Q: Which surface of the target does the binder cover? The target is UPF0102 protein A3738_15885 from an unclassified Oleiphilus, and the binder is a nanobody of 118 residues, with both chains numbered sequentially.
Target: MNNKGTKYERLAEKHLLKNGLKLIARNYSCRLGEIDLIMRDHHAIVFVEVRYRKTDTFGSAQESINNPKQAKLVKTALLYMQQHKLFDSTCRFDTVTFDTHECKQPINWIKSAFGAH
Starting nanobody: EVQLQASGGGLVQPGGSLRLSCAASGIPVNLLEMSWYRQAPGKQREVVATITFPGNINYQDSVEGRFTISRDMAKNTVYLQMNSLKPEDTAVYFCNAEDLLRDDVQYWGQGTQVTVSS

Backbone model:
């Protein structure tokens, strides 16, 4: 993970904390993949993907997630929940996207941005 | 080993309701993709409703608004509440679980008959 990715992950974390979520883990990694942030929102475990979009890219950063990347995140989250025995917890996948096309680098937080399949 | 036991079928009049249950053992239902399928006589088995990991819900167009899939993690059970039943809903209903950590592994419950007839 490079310094630019870490900067945006920390900005995303700060934004989510300000909105009432609690941090569980940063940069969770296992044999199946990686998750940028794991947060808690009341009763839900929230798996967060942090995205950074360049101005020349057509479509939003949310639209750039493809099915193989989503499948990896799903399997990584499943293993996390299994290993931590989170059998009574709900969960969701959120994205936090930074668009460098804007002067202020606006934050776009999408709750439940994707699921399995 | 994962085992699924479906129940709750029966004979009901048009406009009536039934609630199907699928009790799972061997793995928590919140770690599975759970689906209800149905098979009418002479037709292919078709998906009716799915609750995915992490919990997103999808319905076949013909049942949306009438059927509700849900899960109870404490009882490790998935339900299909079927309201406003029509003769076209007559079928054997099956519950299915997919373990996404084992890419192609699916588990099937025994079928439960639903008959909608006046």
């Amino acid at each position: 993970m490079n310094n630019k990715g870490t900067k945006y992950e920390r900005l995303a974390e700060k934004h989510l904390l300000k909105n009432g979520l609690k941090l569980i883990a940063r940069n969770y990694s296992c044999r199946l993949g990686e998750i940028d942030l794991i947060m808690r929102d009341h009763h839900a475990i929230v798996f967060v993907e942090v995205r950074y979009r360049k101005t020349d890219t057509f479509g939003s950063a949310q639209e750039s997630i493809n099915n193989p990347k989503q499948a990896k995140l799903v399997k990584t989250a499943l293993l996390y929940m299994q290993q931590h025995k989170l059998f009574d917890s709900t969960c969701r996948f959120d994205t936090v996207t930074f668009d460098t096309h804007e002067c202020k680098q606006p934050i776009n937080w999408i709750k439940s941005a994707f699921g399995a399949h | 080993e994962v085992q699924l036991q479906a129940s709750g079928g029966g004979l009901v009049q048009p406009g009536g309701s039934l609630r199907l249950s699928c009790a799972a053992s061997g793995i928590p239902v919140n770690l599975l993709e759970m689906s209800w399928y149905r098979q009418a006589p002479g037709k292919q088995r078709e998906v009716v409703a799915t609750i995915t990991f992490p919990g997103n819900i999808n319905y076949q167009d013909s049942v949306e608004g009438r059927f509700t899939i849900s899960r109870d993690m404490a009882k490790n059970t998935v339900y299909l509440q079927m309201n406003s039943l029509k003769p076209e809903d007559t079928a054997v209903y099956f519950c299915n679980a997919e373990d996404l950590l084992r890419d192609d592994v699916q588990y099937w419950g025994q079928g439960t008959q639903v008959t909608v007839s006046s």

A: It covers a patch where a helix, a strand and two loops meet. The helix offers Val74, Lys75, Leu78 and Gln82, the strand Thr90 to Phe93, and the loops Leu86 to Ser89 and the end of the chain near His117. In the starting model, the binder's Phe53, in CDR2, sits among Val74, Leu78, Cys91 and Phe93. CDR1 supplies Pro28, Asn30 and Leu31 around the target's Phe87, plus Glu33 at His117. CDR3 brings Leu100 and Leu101 to Leu78. All structures and binding effects discussed here are computed predictions, not laboratory results.

Q: Round one combines E33M in CDR1 with F53K in CDR2. How does it fare?

A: The pair is predicted to destabilize the complex by a large margin, so the starting design remains the baseline. Glu33 hydrogen-bonds to His117, and Phe53 fills a greasy pocket lined by Val74, Leu78 and Phe93. The model places neither new side chain reliably. A charged lysine probably suits that greasy pocket poorly, but the pair leaves the share of each substitution open.

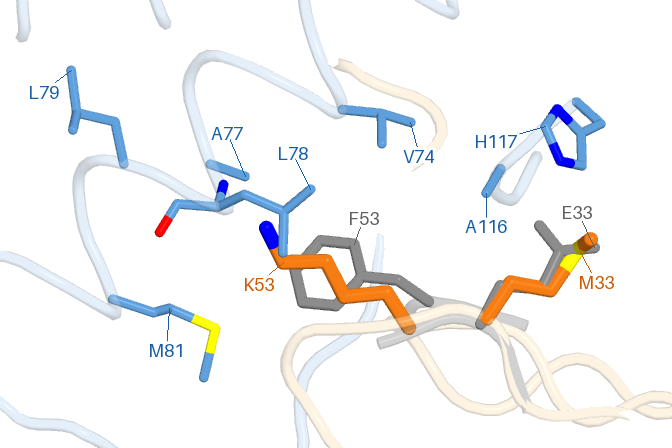
F53K and E33M laid onto the earlier design's pose, with old side chains gray, new ones orange, and target residues including Val74, Leu78 and His117 blue. Only one of the repeated predictions is pictured each time, with dashes for its possible hydrogen bonds; a bond that most other predictions lack is treated as absent in the text.

Q: Next is N56R/V105R, one substitution in CDR2 and one late in CDR3. What happens?

A: This pair comes out ahead in the prediction and becomes the baseline. Asn56 only grazes Phe114 and Gly115, whereas Arg56 rests against Phe114. Position 105 has no steady target contact before or after. The longer side chain at 56 may help by reaching Phe114, though the round doesn't separate the two substitutions.

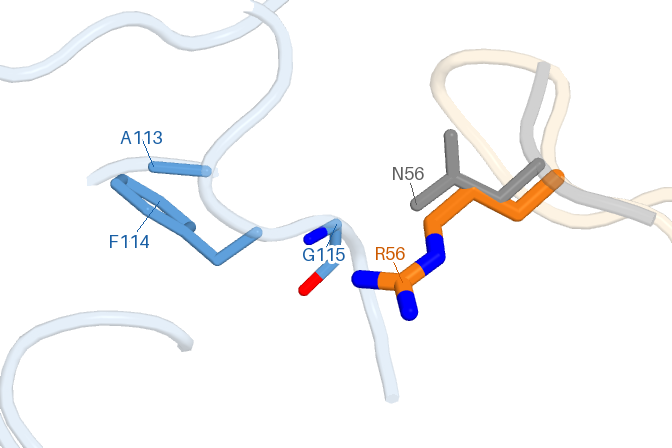
N56R beside the target's Ala113, Phe114 and Gly115.

Q: Round three changes two CDR1 residues together, P28F/N30Y. Does the loop tolerate it?

A: Predicted affinity falls, and the baseline stays. Phe28 still lies against Phe87, as Pro28 does. Asn30, however, hydrogen-bonds through its side chain to the backbone of Leu86, Phe87 and Ser89, while Tyr30 moves to Thr90 and the backbone of Cys91. Contacts from Leu31, Phe53 and Pro54 also thin out. Losing asparagine's polar links to the loop is a plausible cause, but the pair can't prove it.

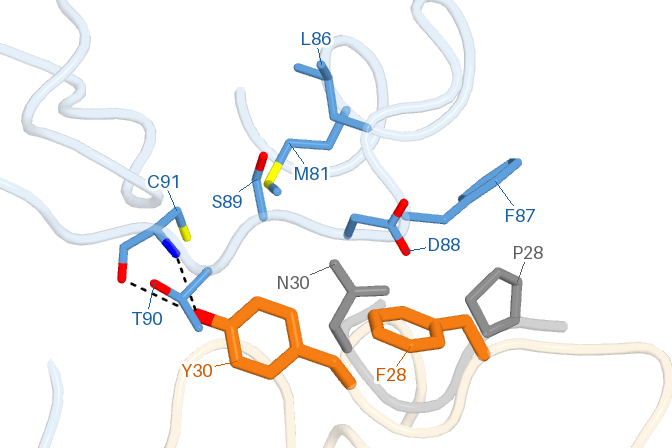
N30Y and P28F near the target's Phe87, Ser89, Thr90 and Cys91.

Q: What about P28A/L101H, which touches CDR1 and CDR3?

A: It is predicted to bind far worse than the baseline, which is kept. Pro28 covers Phe87, and Leu101 lies over Lys75 and Leu78. Neither replacement gets a dependable position in the model, so there are no new contacts to compare. Histidine's greater polarity may be a poor match for Leu78, but the blame can't be divided.

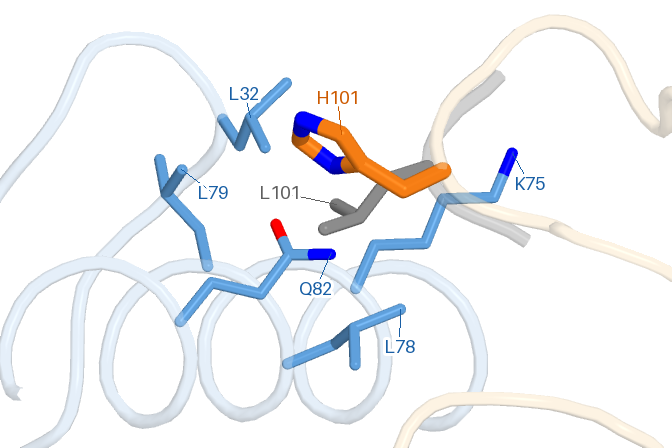
L101H near the target's Lys75, Leu78 and Leu79.

Q: Round five is a single substitution in CDR3, L100R. Its outcome?

A: L100R comes out behind in the prediction, so the baseline is unchanged. Leu100 nestles against the target's Leu78, and Arg100 makes only slight contact there. The likely reason is that a charged side chain replaces a greasy one beside a greasy partner.

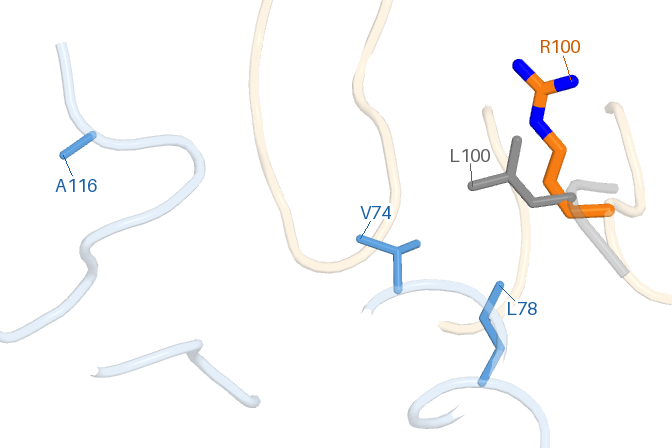
L100R facing the target's Val74, Leu78 and Ala116.

Q: F53W swaps one aromatic for another in CDR2. Is that enough to preserve binding?

A: No: F53W alone is predicted to destabilize the complex strongly, and the baseline holds. Phe53 touches Val74, Ala77, Leu78, Met81, Cys91 and Phe93, and its backbone pairs with that of Ala116. No trustworthy position emerges for Trp53. Its bulk may be too much for a site that phenylalanine fills, though the model doesn't show this directly.

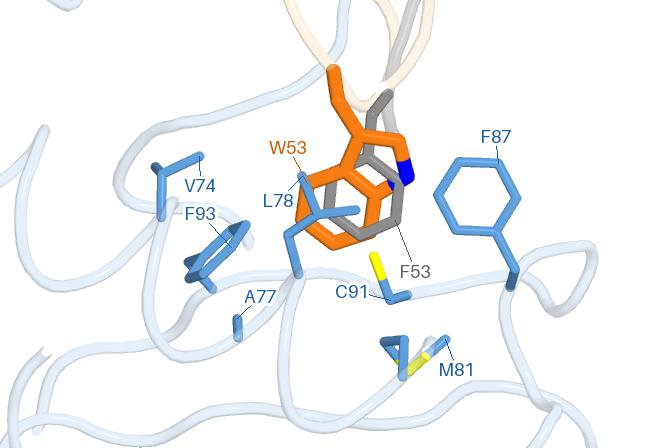
F53W among the target's Val74, Leu78, Met81 and Phe93.

Q: The next round puts lysine at two positions, L31K/R56K. How does that compare?

A: Predicted affinity falls steeply, and the substitutions are not carried forward. In the baseline, Leu31 lies on Leu78, Gln82 and Phe87, while Arg56 covers Phe114. Neither lysine is placed with any certainty. Charge at position 31, among greasy neighbors, is one plausible problem, but R56K may contribute too.

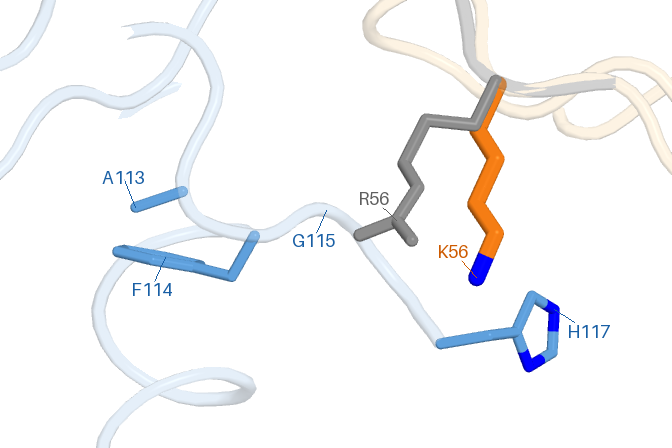
R56K laid onto the earlier design's pose, near the target's Phe114, Gly115 and His117.

Q: E33M returns in round eight, now with T52I in CDR2. Any different?

A: E33M/T52I is predicted to bind much worse, leaving the baseline in place. Glu33 has its hydrogen bond to His117, and Thr52 brushes the same residue. The model settles on no clear position for Met33 or Ile52. Both changes trade polar side chains for greasy ones, which may cost polar contact here, though their effects are not separated.

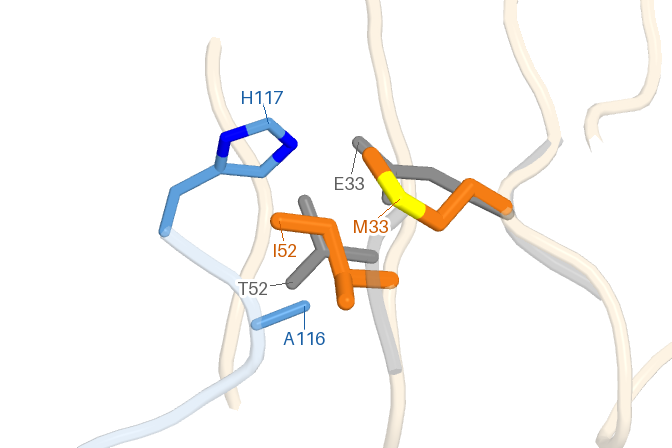
E33M and T52I laid onto the earlier design's pose, beside the target's Ala116 and His117.

Q: And R56L, on its own?

A: It comes out behind in the prediction, and Arg56 stays in the baseline. Arginine holds firmly to Phe114, while Leu56 makes only faint contacts with Phe114, Gly115, Ala116 and His117. A greasy side chain may simply suit this edge less well than a polar one.

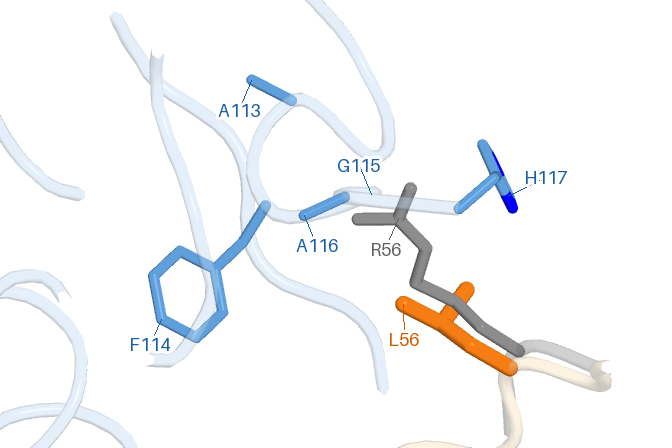
R56L near the target's Phe114, Gly115 and His117.

Q: Round ten pairs F53Y in CDR2 with L101M in CDR3. These look mild; are they?

A: Not in the prediction, where the pair is strongly destabilizing and the baseline survives. Phe53 sits in its pocket around Leu78 and Phe93, and Leu101 covers Lys75 and Leu78. Neither new side chain is placed reliably, so the contacts don't explain the size of the drop. Tyrosine's added hydroxyl in a greasy pocket is one possible cost, with L101M an equally open question.

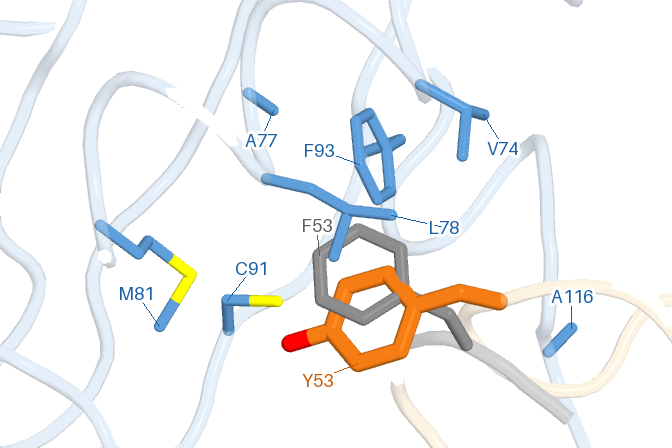
F53Y among the target's Val74, Leu78, Cys91 and Phe93.

Q: What does L31R/R56Q do?

A: It is predicted to bind far worse, so neither substitution is kept. Arg31 retains Phe87 but loses Leu78 and Gln82, and Gln56 leaves Phe114 for Gly115. The whole pose shifts. Leu100 gains contact with Lys75 and Asp104 forms a salt bridge to it, while Pro28 and Asn30 lose their hold on Phe87. Those gains evidently don't compensate, perhaps because a charged residue 31 no longer covers Leu78.

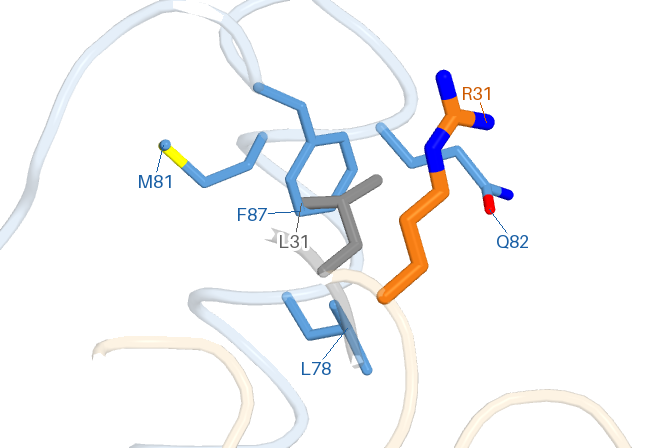
L31R near the target's Leu78, Met81, Gln82 and Phe87.

Q: Round twelve tests position 31 alone, with L31G. What does that isolate?

A: Predicted affinity falls sharply, and the baseline stands. Since nothing else changes, the loss belongs to this position. Leu31 bridges Leu78, Gln82 and Phe87, and glycine has no side chain with which to cover them. That absence is the likely cause, although the model gives no firm placement for Gly31.

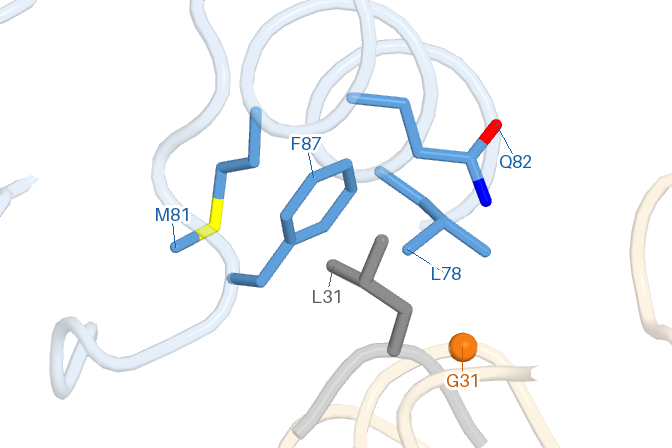
L31G facing the target's Leu78, Gln82 and Phe87.

Q: L31Y/F53W places larger aromatics in CDR1 and CDR2. Do they help?

A: The pair is predicted to destabilize the complex greatly, so the baseline is retained. F53W already gives a large predicted loss alone, so this result says little about Tyr31. Neither aromatic has a dependable position, and the contacts can't show how Leu31's place over Leu78 and Phe87 is affected.

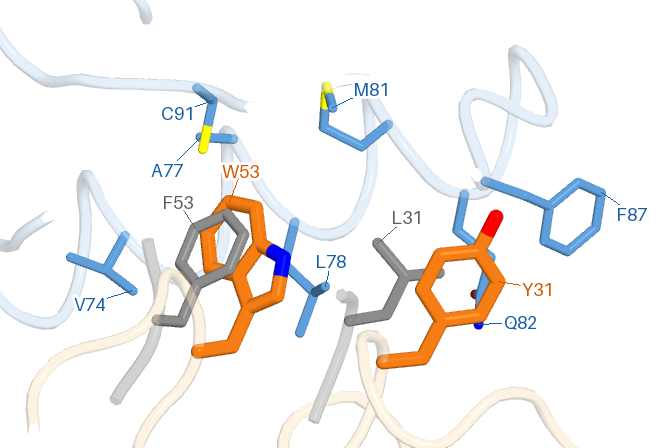
F53W and L31Y around the target's Val74, Leu78, Gln82 and Phe87.

Q: How about L31P/R56V?

A: It comes out far behind in the prediction, with no change to the baseline. Leu31's contacts with Leu78, Gln82 and Phe87 and Arg56's contact with Phe114 have no reliable replacements in the model. Proline is rigid and may disturb the CDR1 loop, but R56V could also share the loss.

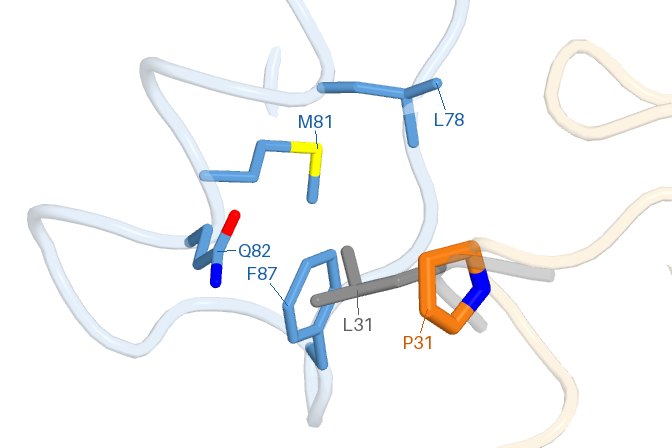
L31P near the target's Leu78, Met81, Gln82 and Phe87.

Q: Round fifteen changes CDR1 twice, L31N/E33I. Where does it land?

A: Much lower in predicted affinity, so the baseline remains. The pair reverses the local character, putting a polar residue where Leu31 meets Leu78 and Phe87, and a greasy one where Glu33 hydrogen-bonds to His117. That mismatch may explain the loss, but neither side chain is placed with confidence and their effects can't be told apart.

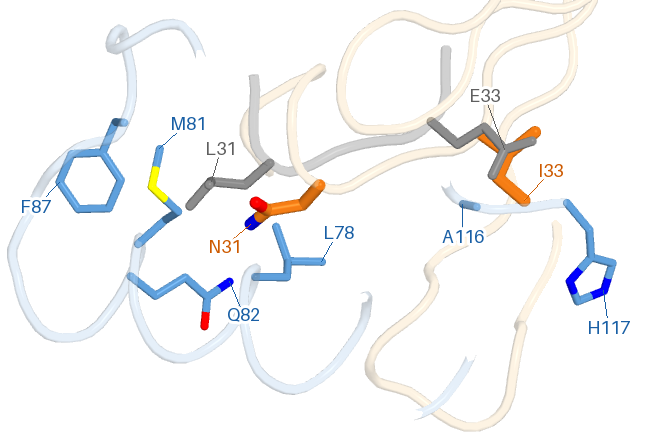
L31N and E33I near the target's Leu78, Phe87, Ala116 and His117.

Q: P54T is a single CDR2 substitution. What is its effect?

A: P54T is predicted to stabilize the complex and becomes the new baseline. Pro54 lies on Cys91, Arg92 and Phe93. Thr54 keeps Cys91 and Phe93, gives up Arg92, and hydrogen-bonds to Thr90 through its own backbone. Phe53 gains Ala116 but loses Ala77, and Asn30 loses one link to Phe87. Removing proline's constraint on the backbone probably allows the new bond, which seems to outweigh the losses.

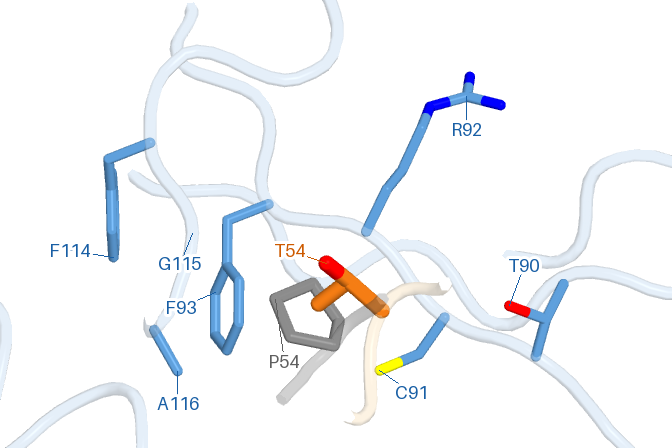
P54T along the target's Thr90, Cys91, Arg92 and Phe93.

Q: With that as the reference, what does E33N/R56S do?

A: It is predicted to bind better, and both substitutions enter the baseline. In the current model Glu33 only skims Ala116, whereas Asn33's side chain hydrogen-bonds to that residue's backbone. Arg56 gives up a hydrogen bond to the backbone of Ser112, and Ser56 has no steady target contact. The new bond at 33 may more than repay that loss, but the pair doesn't isolate it.

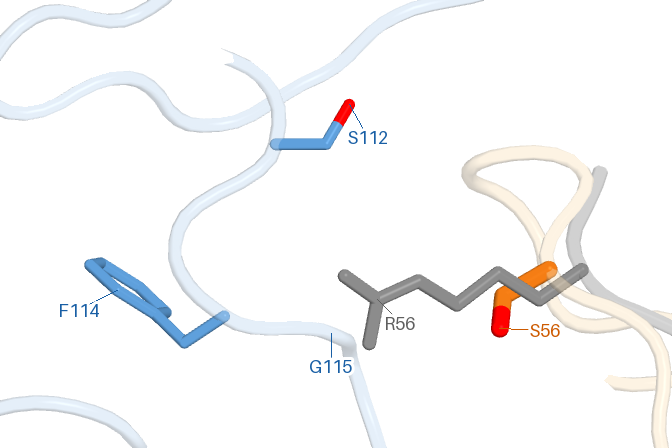
R56S near the target's Ser112, Phe114 and Gly115.

Q: Which design stands at the end?

A: The last baseline is the overall best, and it is predicted to bind far better than the start. It carries E33N, P54T and V105R, with serine at 56. Leu31 and Phe53 are unchanged, and framework Arg71 now hydrogen-bonds to Thr90 while Met73 lies over Asp88, Ser89 and Thr90.
Final nanobody: EVQLQASGGGLVQPGGSLRLSCAASGIPVNLLNMSWYRQAPGKQREVVATITFTGSINYQDSVEGRFTISRDMAKNTVYLQMNSLKPEDTAVYFCNAEDLLRDDRQYWGQGTQVTVSS

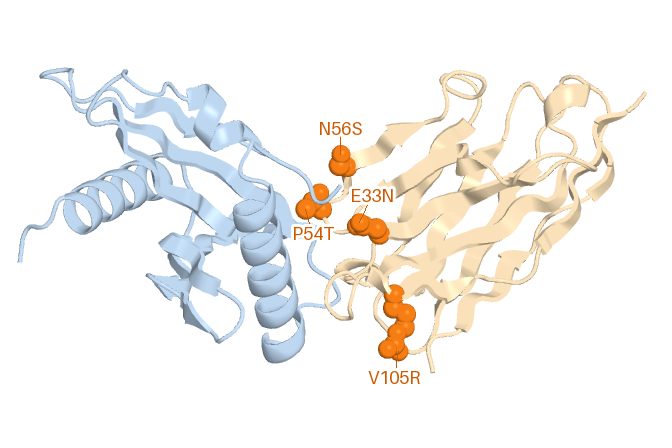
The whole final complex, with the target pale blue, the binder pale orange, and the side chains that differ from the start shown as orange spheres.

Q: What, then, does this target want from a binder?

A: The predictions favor greasy side chains over its helix and strand, framed by polar links to the backbone. Phe53 is the clearest anchor: tryptophan alone costs a great deal, and lysine and tyrosine also fail in pairs. Leu31 matters similarly, since glycine alone is strongly unfavorable and every other replacement sits in a losing pair. Leu100 should stay greasy rather than charged; keeping Leu101 is prudent, though it is never tested alone.

At the edges, polar chemistry does better. Asn30 reaches the backbone of the 86 to 89 loop, and position 33 seems to prefer asparagine to methionine or isoleucine, though only paired changes test it. Threonine at 54 is favored on its own evidence. Position 56 is less settled: arginine and serine both appear in improved designs, while leucine alone loses. The main things to avoid are charge or extra bulk in the Phe53 pocket, and anything that uncovers Leu78 and Phe87.